# Fitting a helical minibinder to a fungal thioredoxin

A cysteine, flanked by leucine and isoleucine side chains, lay beneath one of the binder's phenylalanines at this site. The target was a thioredoxin from Basidiomycota, or possibly one domain of it, and the binder was a 73-residue miniprotein. All structures and effects on binding described here came from computer prediction, not from experiments.

Target sequence: MATAQGNDDAEHPVKLYVYDLSRGMARSMSMSLTGRQIDGIWHTSIVAYDREYFFGQGISITYPGASHHGAPIETFDLGSTSIDRETFEGALLPDLRDRFRPQDYNLLSWNCNNFTQEVAQILTGADIPAHIRSLPQDFLSTPFDRLHVQSARC

Starting binder: QVNIGELTLRGFEEVERERKITSRKDVEEAKREVRRRVEKELESVEDPEERERLKGAAGFIIHLLFAFRYNFQ

Predicted structure:
Amino acid sequence: MATAQGNDDAEHPVKLYVYDLSRGMARSMSMSLTGRQIDGIWHTSIVAYDREYFFGQGISITYPGASHHGAPIETFDLGSTSIDRETFEGALLPDLRDRFRPQDYNLLSWNCNNFTQEVAQILTGADIPAHIRSLPQDFLSTPFDRLHVQSARC
Amino acid sequence: QVNIGELTLRGFEEVERERKITSRKDVEEAKREVRRRVEKELESVEDPEERERLKGAAGFIIHLLFAFRYNFQ
Repeated sequence: MATAQGNDDAEHPVKLYVYDLSRGMARSMSMSLTGRQIDGIWHTSIVAYDREYFFGQGISITYPGASHHGAPIETFDLGSTSIDRETFEGALLPDLRDRFRPQDYNLLSWNCNNFTQEVAQILTGADIPAHIRSLPQDFLSTPFDRLHVQSARC
Repeated sequence: QVNIGELTLRGFEEVERERKITSRKDVEEAKREVRRRVEKELESVEDPEERERLKGAAGFIIHLLFAFRYNFQ
């Protein structure tokens, strides 16, 4: 097979799209309301093969940037894969759909960012950014005890 | 002491188990129910100023949780 890029032997770029589901509200209001700065509520998706893959109410596939999340606030290059779209969607996705069902969604342990982390590992071996992976712990570590004395309002 | 994040998340999870949430109307009804449950739990907080502050934080946390979970509808 001696063909140019863009066939089954090609490397396919893999990107992470990042959306702030709070649309800036977490950054602007979290300190005053909770005493802890939360810079965003991160939803992420994998973009590869001219498709966008994400988990919420099951696994969804759209064109890049075409979901109701609006425009991504940031994108990251996760590397590339030699796995083609037909293999990913035909052989790998069915297994993922069995483990990322709508009823399996858990904000802390099994959310959209767990899905993108698994796909990033499968396709490129990369991790998604640490601040996205740590979001559940950041959320739970906003203890109201600090707000009890109202010093956070200053 | 009250961990409002854990209390609110528990209310969120309870309501999710009890309801099919598939529309924007369902989301708004679920938000109201979570808020009602959390505020009822906060009635045991003795200090009125602390109770009101926790209600405000709960409202904010509920907004963020539903935005995170149901922004796909």

Binder helix 3 made most of the starting contacts, with F68 against that cysteine, target C112. Helix 1 and the C-terminal tail supplied the rest. Each round edited the working design, the best binder up to that point.

## Helix 1 and the face of helix 3

Round 1 combined Q1G and G5P. The terminal Q1 had grazed target D145, and G5, in helix 1, had no stable contact. Predicted affinity increased, and both edits were kept. G1 made no lasting contact, but P5 rested on target L140, and binder N71 gained a hydrogen bond to target H68. Proline can suit the start of a helix and offers a nonpolar ring, which may have helped.

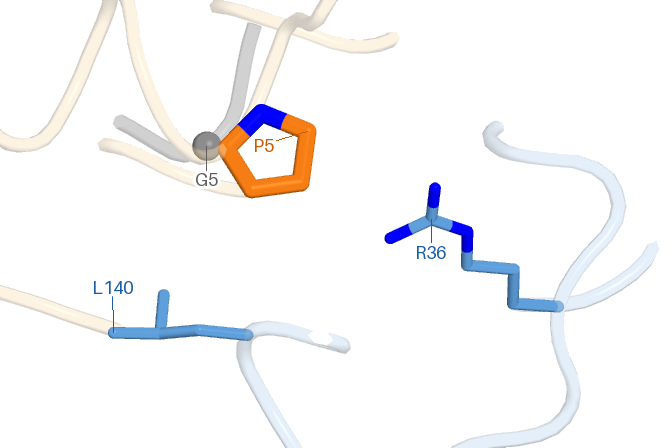
G5P near target R36 and L140, with the old side chain gray, the new one orange and target residues blue. Each close-up shows one of several predicted models, with close polar atoms joined by dashes; a bond that most other predictions lack is treated as absent in the text.

Round 2 paired E6Y, at a helix 1 position without a steady partner, with H63W in helix 3, where histidine had leaned on target M25. The predicted effect was strongly negative, and both were dropped. No reliable binding geometry emerged. Tryptophan may have been too bulky, although E6Y could also have been responsible.

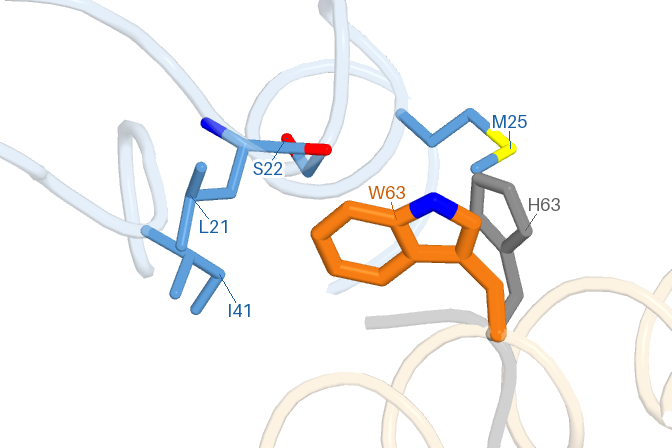
H63W beside target L21, S22, M25 and I41.

In round 3, H63L replaced the same histidine, and F68D replaced a ring lying among target I41, L107, N111, C112, L135 and P136. Predicted affinity fell steeply, so neither stayed. The model could not place the binder with confidence. Burying a carboxylate in such nonpolar surroundings is costly, making F68D the likelier cause.

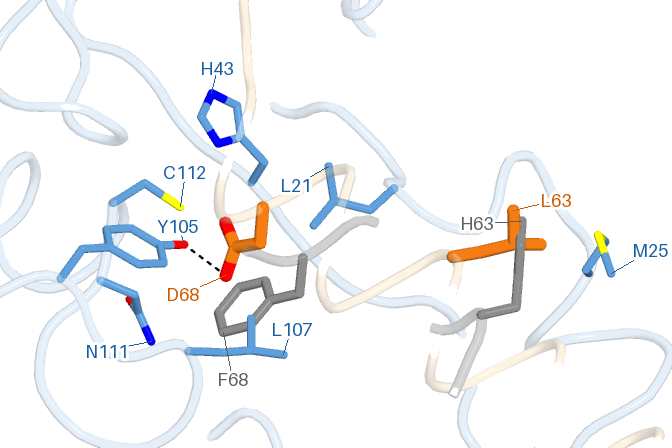
F68D and H63L with target M25, Y105, L107 and C112.

Round 4 introduced F60L and Y70W in helix 3. F60 had covered target M25, A26, M29, S30, L33 and T34, whereas Y70 only brushed target Q57. This variant was expected to be a much weaker binder and was set aside. Its placement was uncertain, perhaps because leucine could not cover the target helix as the ring had.

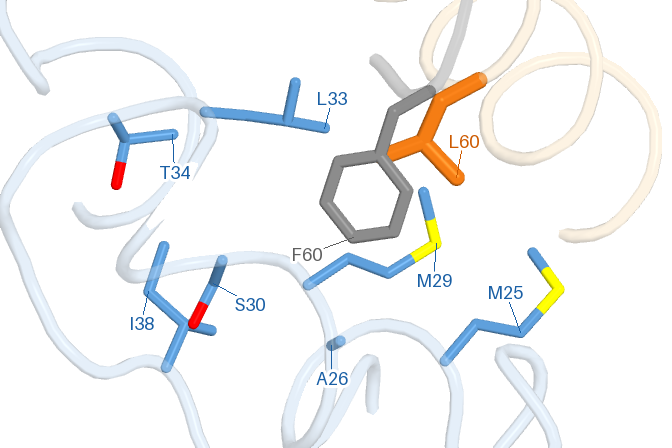
F60L against target M25, M29, L33 and T34.

## The end of helix 3 and the tail

Round 5 brought E16V, R69K and N71Q. E16, in helix 1, had no steady contact. R69 had lain on target Y105 and hydrogen-bonded to the backbone of target G56 and P102, while N71 in the tail touched target L21 and bonded to target H68 and H69. The predicted effect was severely negative, and all were discarded. No dependable complex formed in the model. Lysine may have lacked arginine's reach and spread of hydrogen-bond donors.

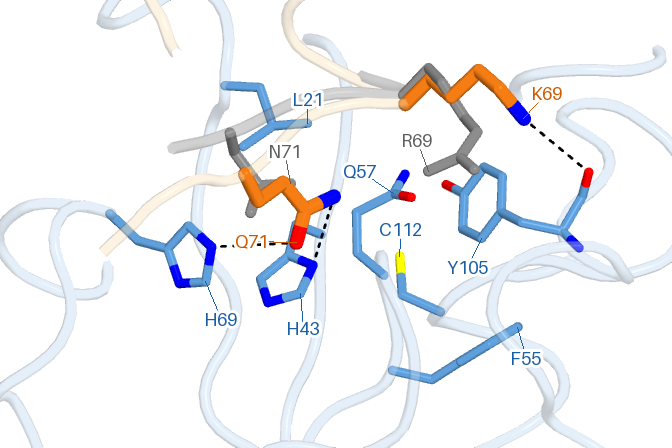
N71Q and R69K near target F55, H69 and Y105.

Round 6 tested E6Y, at the noncontacting helix 1 position, with L64Q, whose leucine had sat against target S22, I41 and F139. Predicted affinity decreased sharply, leaving the working design unchanged. The binder had no well-defined position. A polar amide probably suited this greasy patch poorly, but E6Y again confounded the comparison.

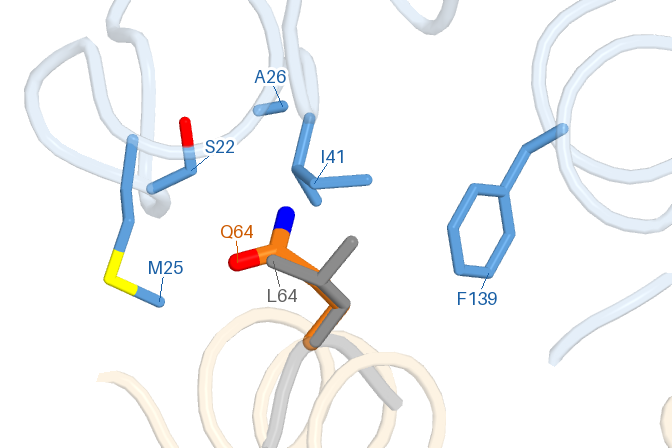
L64Q, overlaid on the earlier design's pose, near target S22, I41 and F139.

The edits of round 7 were P5D, N71T and F72Y. P5 had touched target L140, N71 had bonded to target H68 and H69, and F72 had rested on target Q57. A far weaker binder was predicted, and none was retained. With no trustworthy structure the cause stayed open, although both a nonpolar contact and the tail's amide had been removed.

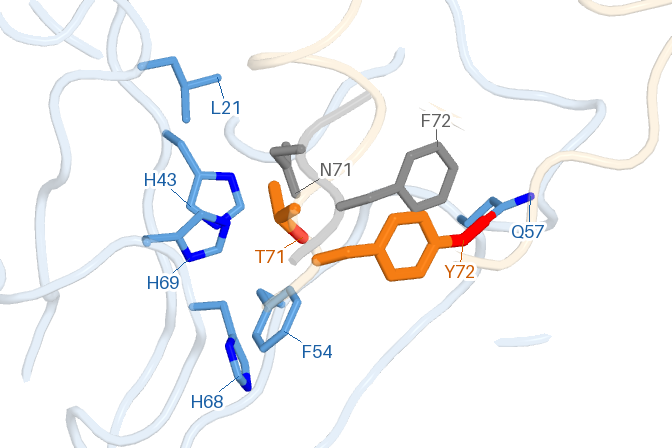
N71T and F72Y beside target Q57, H68 and H69.

Round 8 made R69L and Y70L, replacing the arginine that reached target G56, P102 and Y105 and the tyrosine that skimmed target Q57. The predicted effect was strongly negative, and the pair was rejected. The docking was again unresolved. Leucine's side chain cannot hydrogen-bond to backbone carbonyls, a plausible part of the loss.

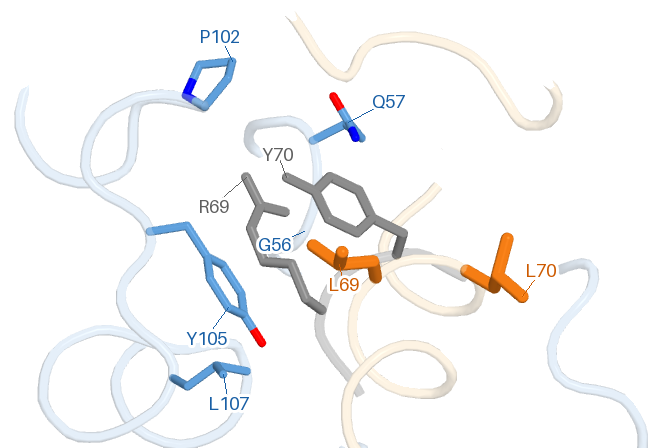
R69L and Y70L, overlaid on the earlier design's pose, near target G56, P102 and Y105.

Round 9 combined N3D with N71Q. N3, ahead of helix 1, had grazed target P143, and N71 had contacted target L21, H68 and H69. The variant was expected to be a stronger binder and became the working design. D3 only brushed target R36. Q71 kept bonds to both histidines and reached the backbone of target F55, probably through its extra length. Its presence here suggested that round 5 had suffered from the other edits.

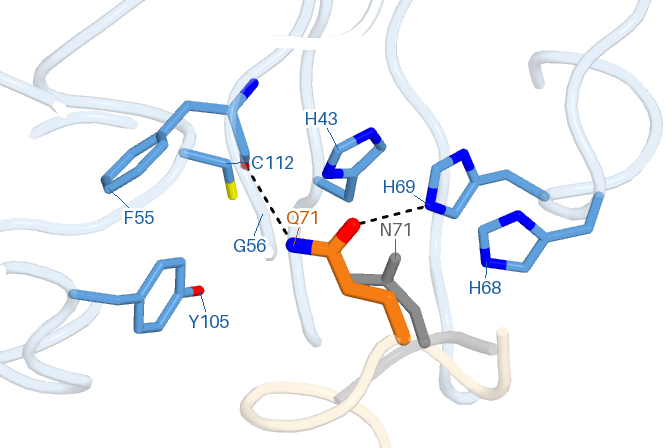
N71Q among target F55, G56, H68 and H69.

## The hydrophobic patch and its edges

Round 10 introduced H63F, L64Y and F72I. By then H63 had no steady partner, L64 touched target S22 and I41, and F72 skimmed target H68. Predicted affinity increased greatly, and all three were carried forward. F63 lay on target S22, M25 and I41, Y64 spanned target I38, I41, F139 and L140, and I72 grazed target L21. Binder F60 left target M29 but gained I38 and F139, and binder L65 gained target L140. The new rings probably filled the patch more completely, though neither was tested alone.

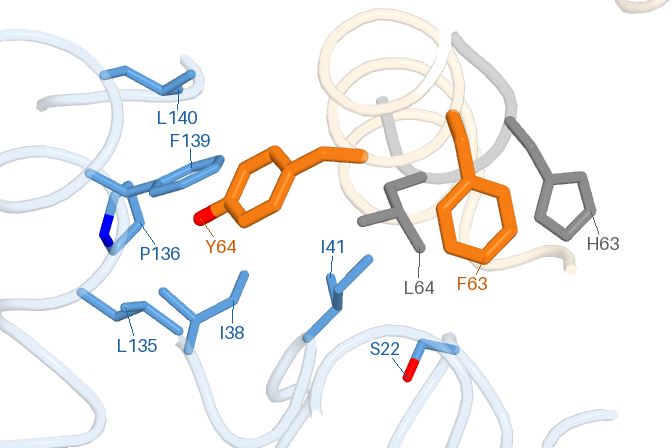
L64Y and H63F with target S22, I38, I41, F139 and L140.

In round 11, P5G removed the proline lying on target L140 and F144, and E6K changed its noncontacting neighbor. The predicted effect was negative, so both were dropped. G5 barely reached those residues, and K6 only brushed target L140 and S141. Binder I4 and I61 gained target F144, but the tail lost its bond to target F55 and its packing on R23. Losing the proline ring may have loosened the fit.

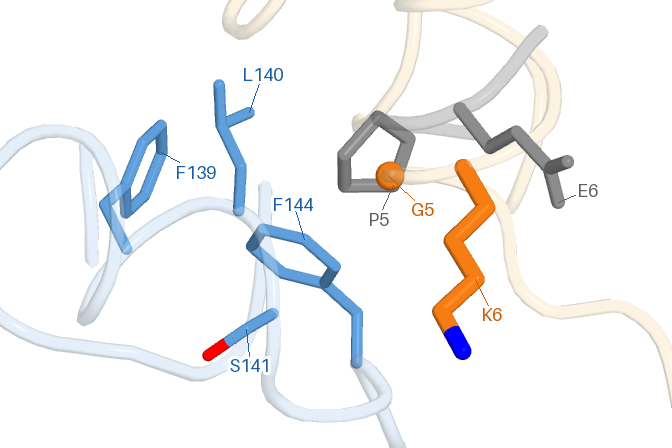
P5G and E6K near target L140, S141 and F144.

Round 12 paired Y64M with Q71N. Y64 had covered target I38, I41, F139 and L140, and Q71 had bonded to target F55, H68 and H69. Predicted affinity dropped steeply, and the working design stood. M64 missed target I38, while N71 lost the hydrogen bonds. Asparagine had bonded to the histidines earlier, so its shorter reach may have mattered more in this setting.

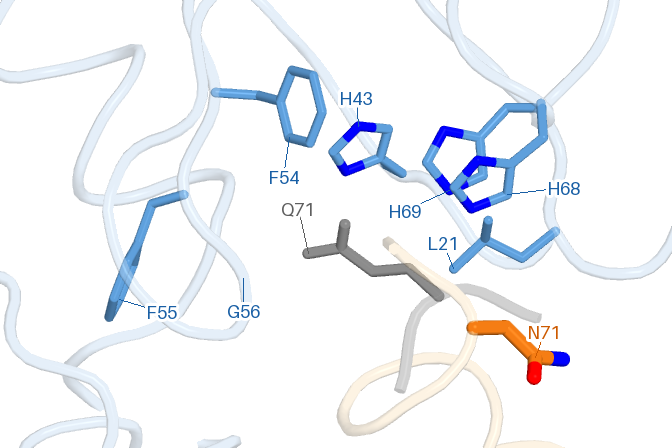
Q71N near target L21, F55, H68 and H69.

Round 13 tried P5N, at the contact with target L140 and F144, and R53N, where helix 3 grazed target L33. The result was expected to be a weaker binder and was not kept. N53 still grazed that leucine, and N5 bonded to the backbone of target F139 and T142. Those bonds apparently did not repay the lost nonpolar packing.

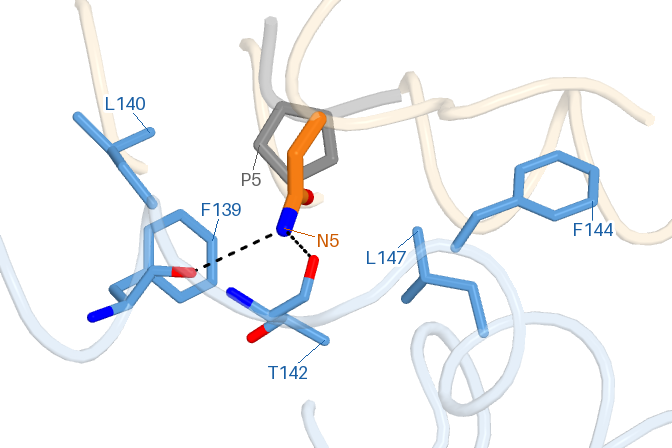
P5N beside target F139, L140, T142 and F144.

Round 14 made I61L and F68M in helix 3. I61 had touched target F139, and F68 had nestled among target I41, L107, N111, C112 and P136. The predicted effect was strongly negative, and both were abandoned. L61 kept its contact, but M68 missed target C112 and P136, and binder Y64 lost target I38 and L140. Despite small gains nearby, flexible methionine seemed a poor substitute for the ring.

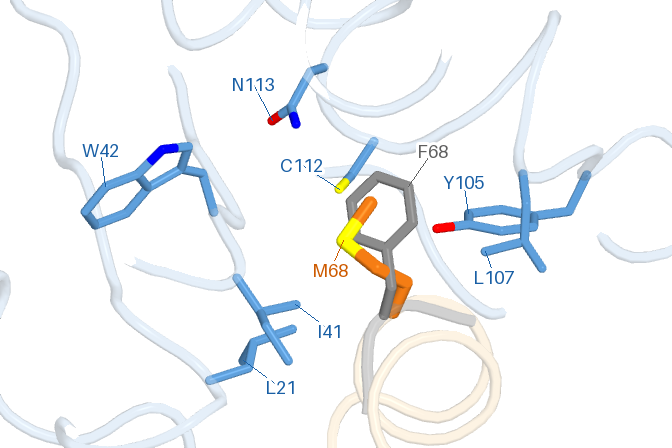
F68M among target I41, Y105, L107 and C112.

In round 15, I61Y replaced the isoleucine on target F139, and Q71T replaced the glutamine bonded to target F55, H68 and H69. Predicted affinity decreased greatly, so neither was adopted. T71 touched only target L21. Y61 added target T34 and a hydrogen bond to T142, but binder F60 and Y64 lost contacts. Threonine was probably too short, and tyrosine may have crowded its neighbors.

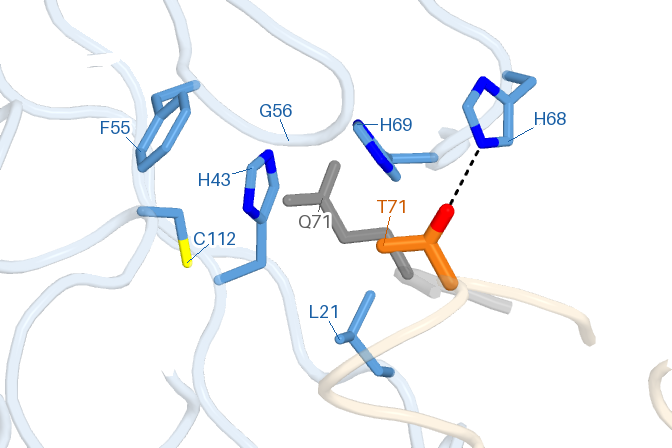
Q71T near target L21, F55, H68 and H69.

Round 16 combined P5G and Y64L, replacing the proline on target L140 and F144 and the tyrosine across target I38, I41, F139 and L140. A much weaker binder was predicted, and both were rejected. The binder shifted, G5 lost steady contact, and L64 held only target F139. Binder A57, F60 and L65 also lost contacts. The drop exceeded that of round 11, which shared P5G, hinting that the tyrosine mattered.

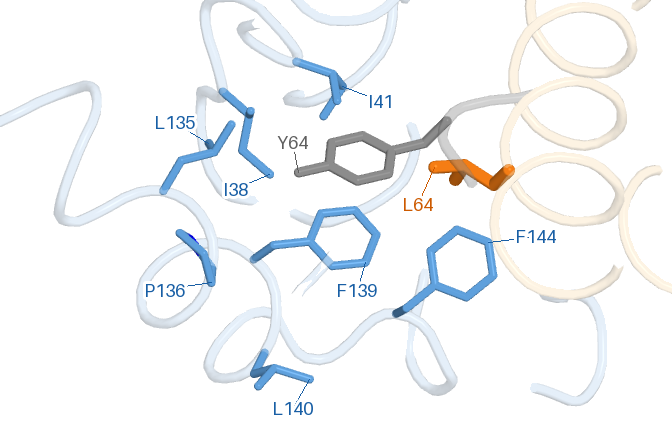
Y64L with target I38, I41, F139 and L140.

## The whole interface

The best design came from round 10 and carried Q1G, N3D, G5P, H63F, L64Y, N71Q and F72I. Its interface was modelled with confidence, and it was expected to bind far more strongly than the starting design.

Final binder: GVDIPELTLRGFEEVERERKITSRKDVEEAKREVRRRVEKELESVEDPEERERLKGAAGFIIFYLFAFRYQIQ

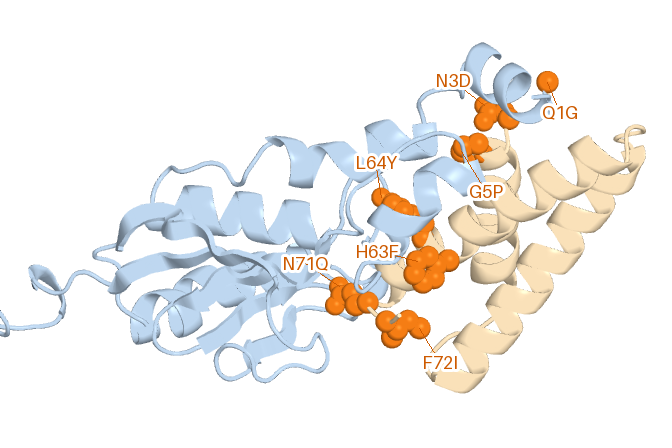
The final complex, with the target pale blue, the binder pale orange and side chains that differ from the start shown as orange spheres.

Although edits were always tested in groups, the predictions favored an aromatic face on helix 3: binder F60 along the target helix around L33, F63 by target M25, Y64 between target I38 and L140, and F68 against target C112. At the edges, they favored proline at binder position 5 over target L140 and F144, arginine at 69 beside target Y105, and glutamine at 71 to reach target F55 and H69. They disfavored variants with polar, charged or smaller side chains in place of the rings at 60, 64 and 68, shorter residues at 71, or extra bulk at 61.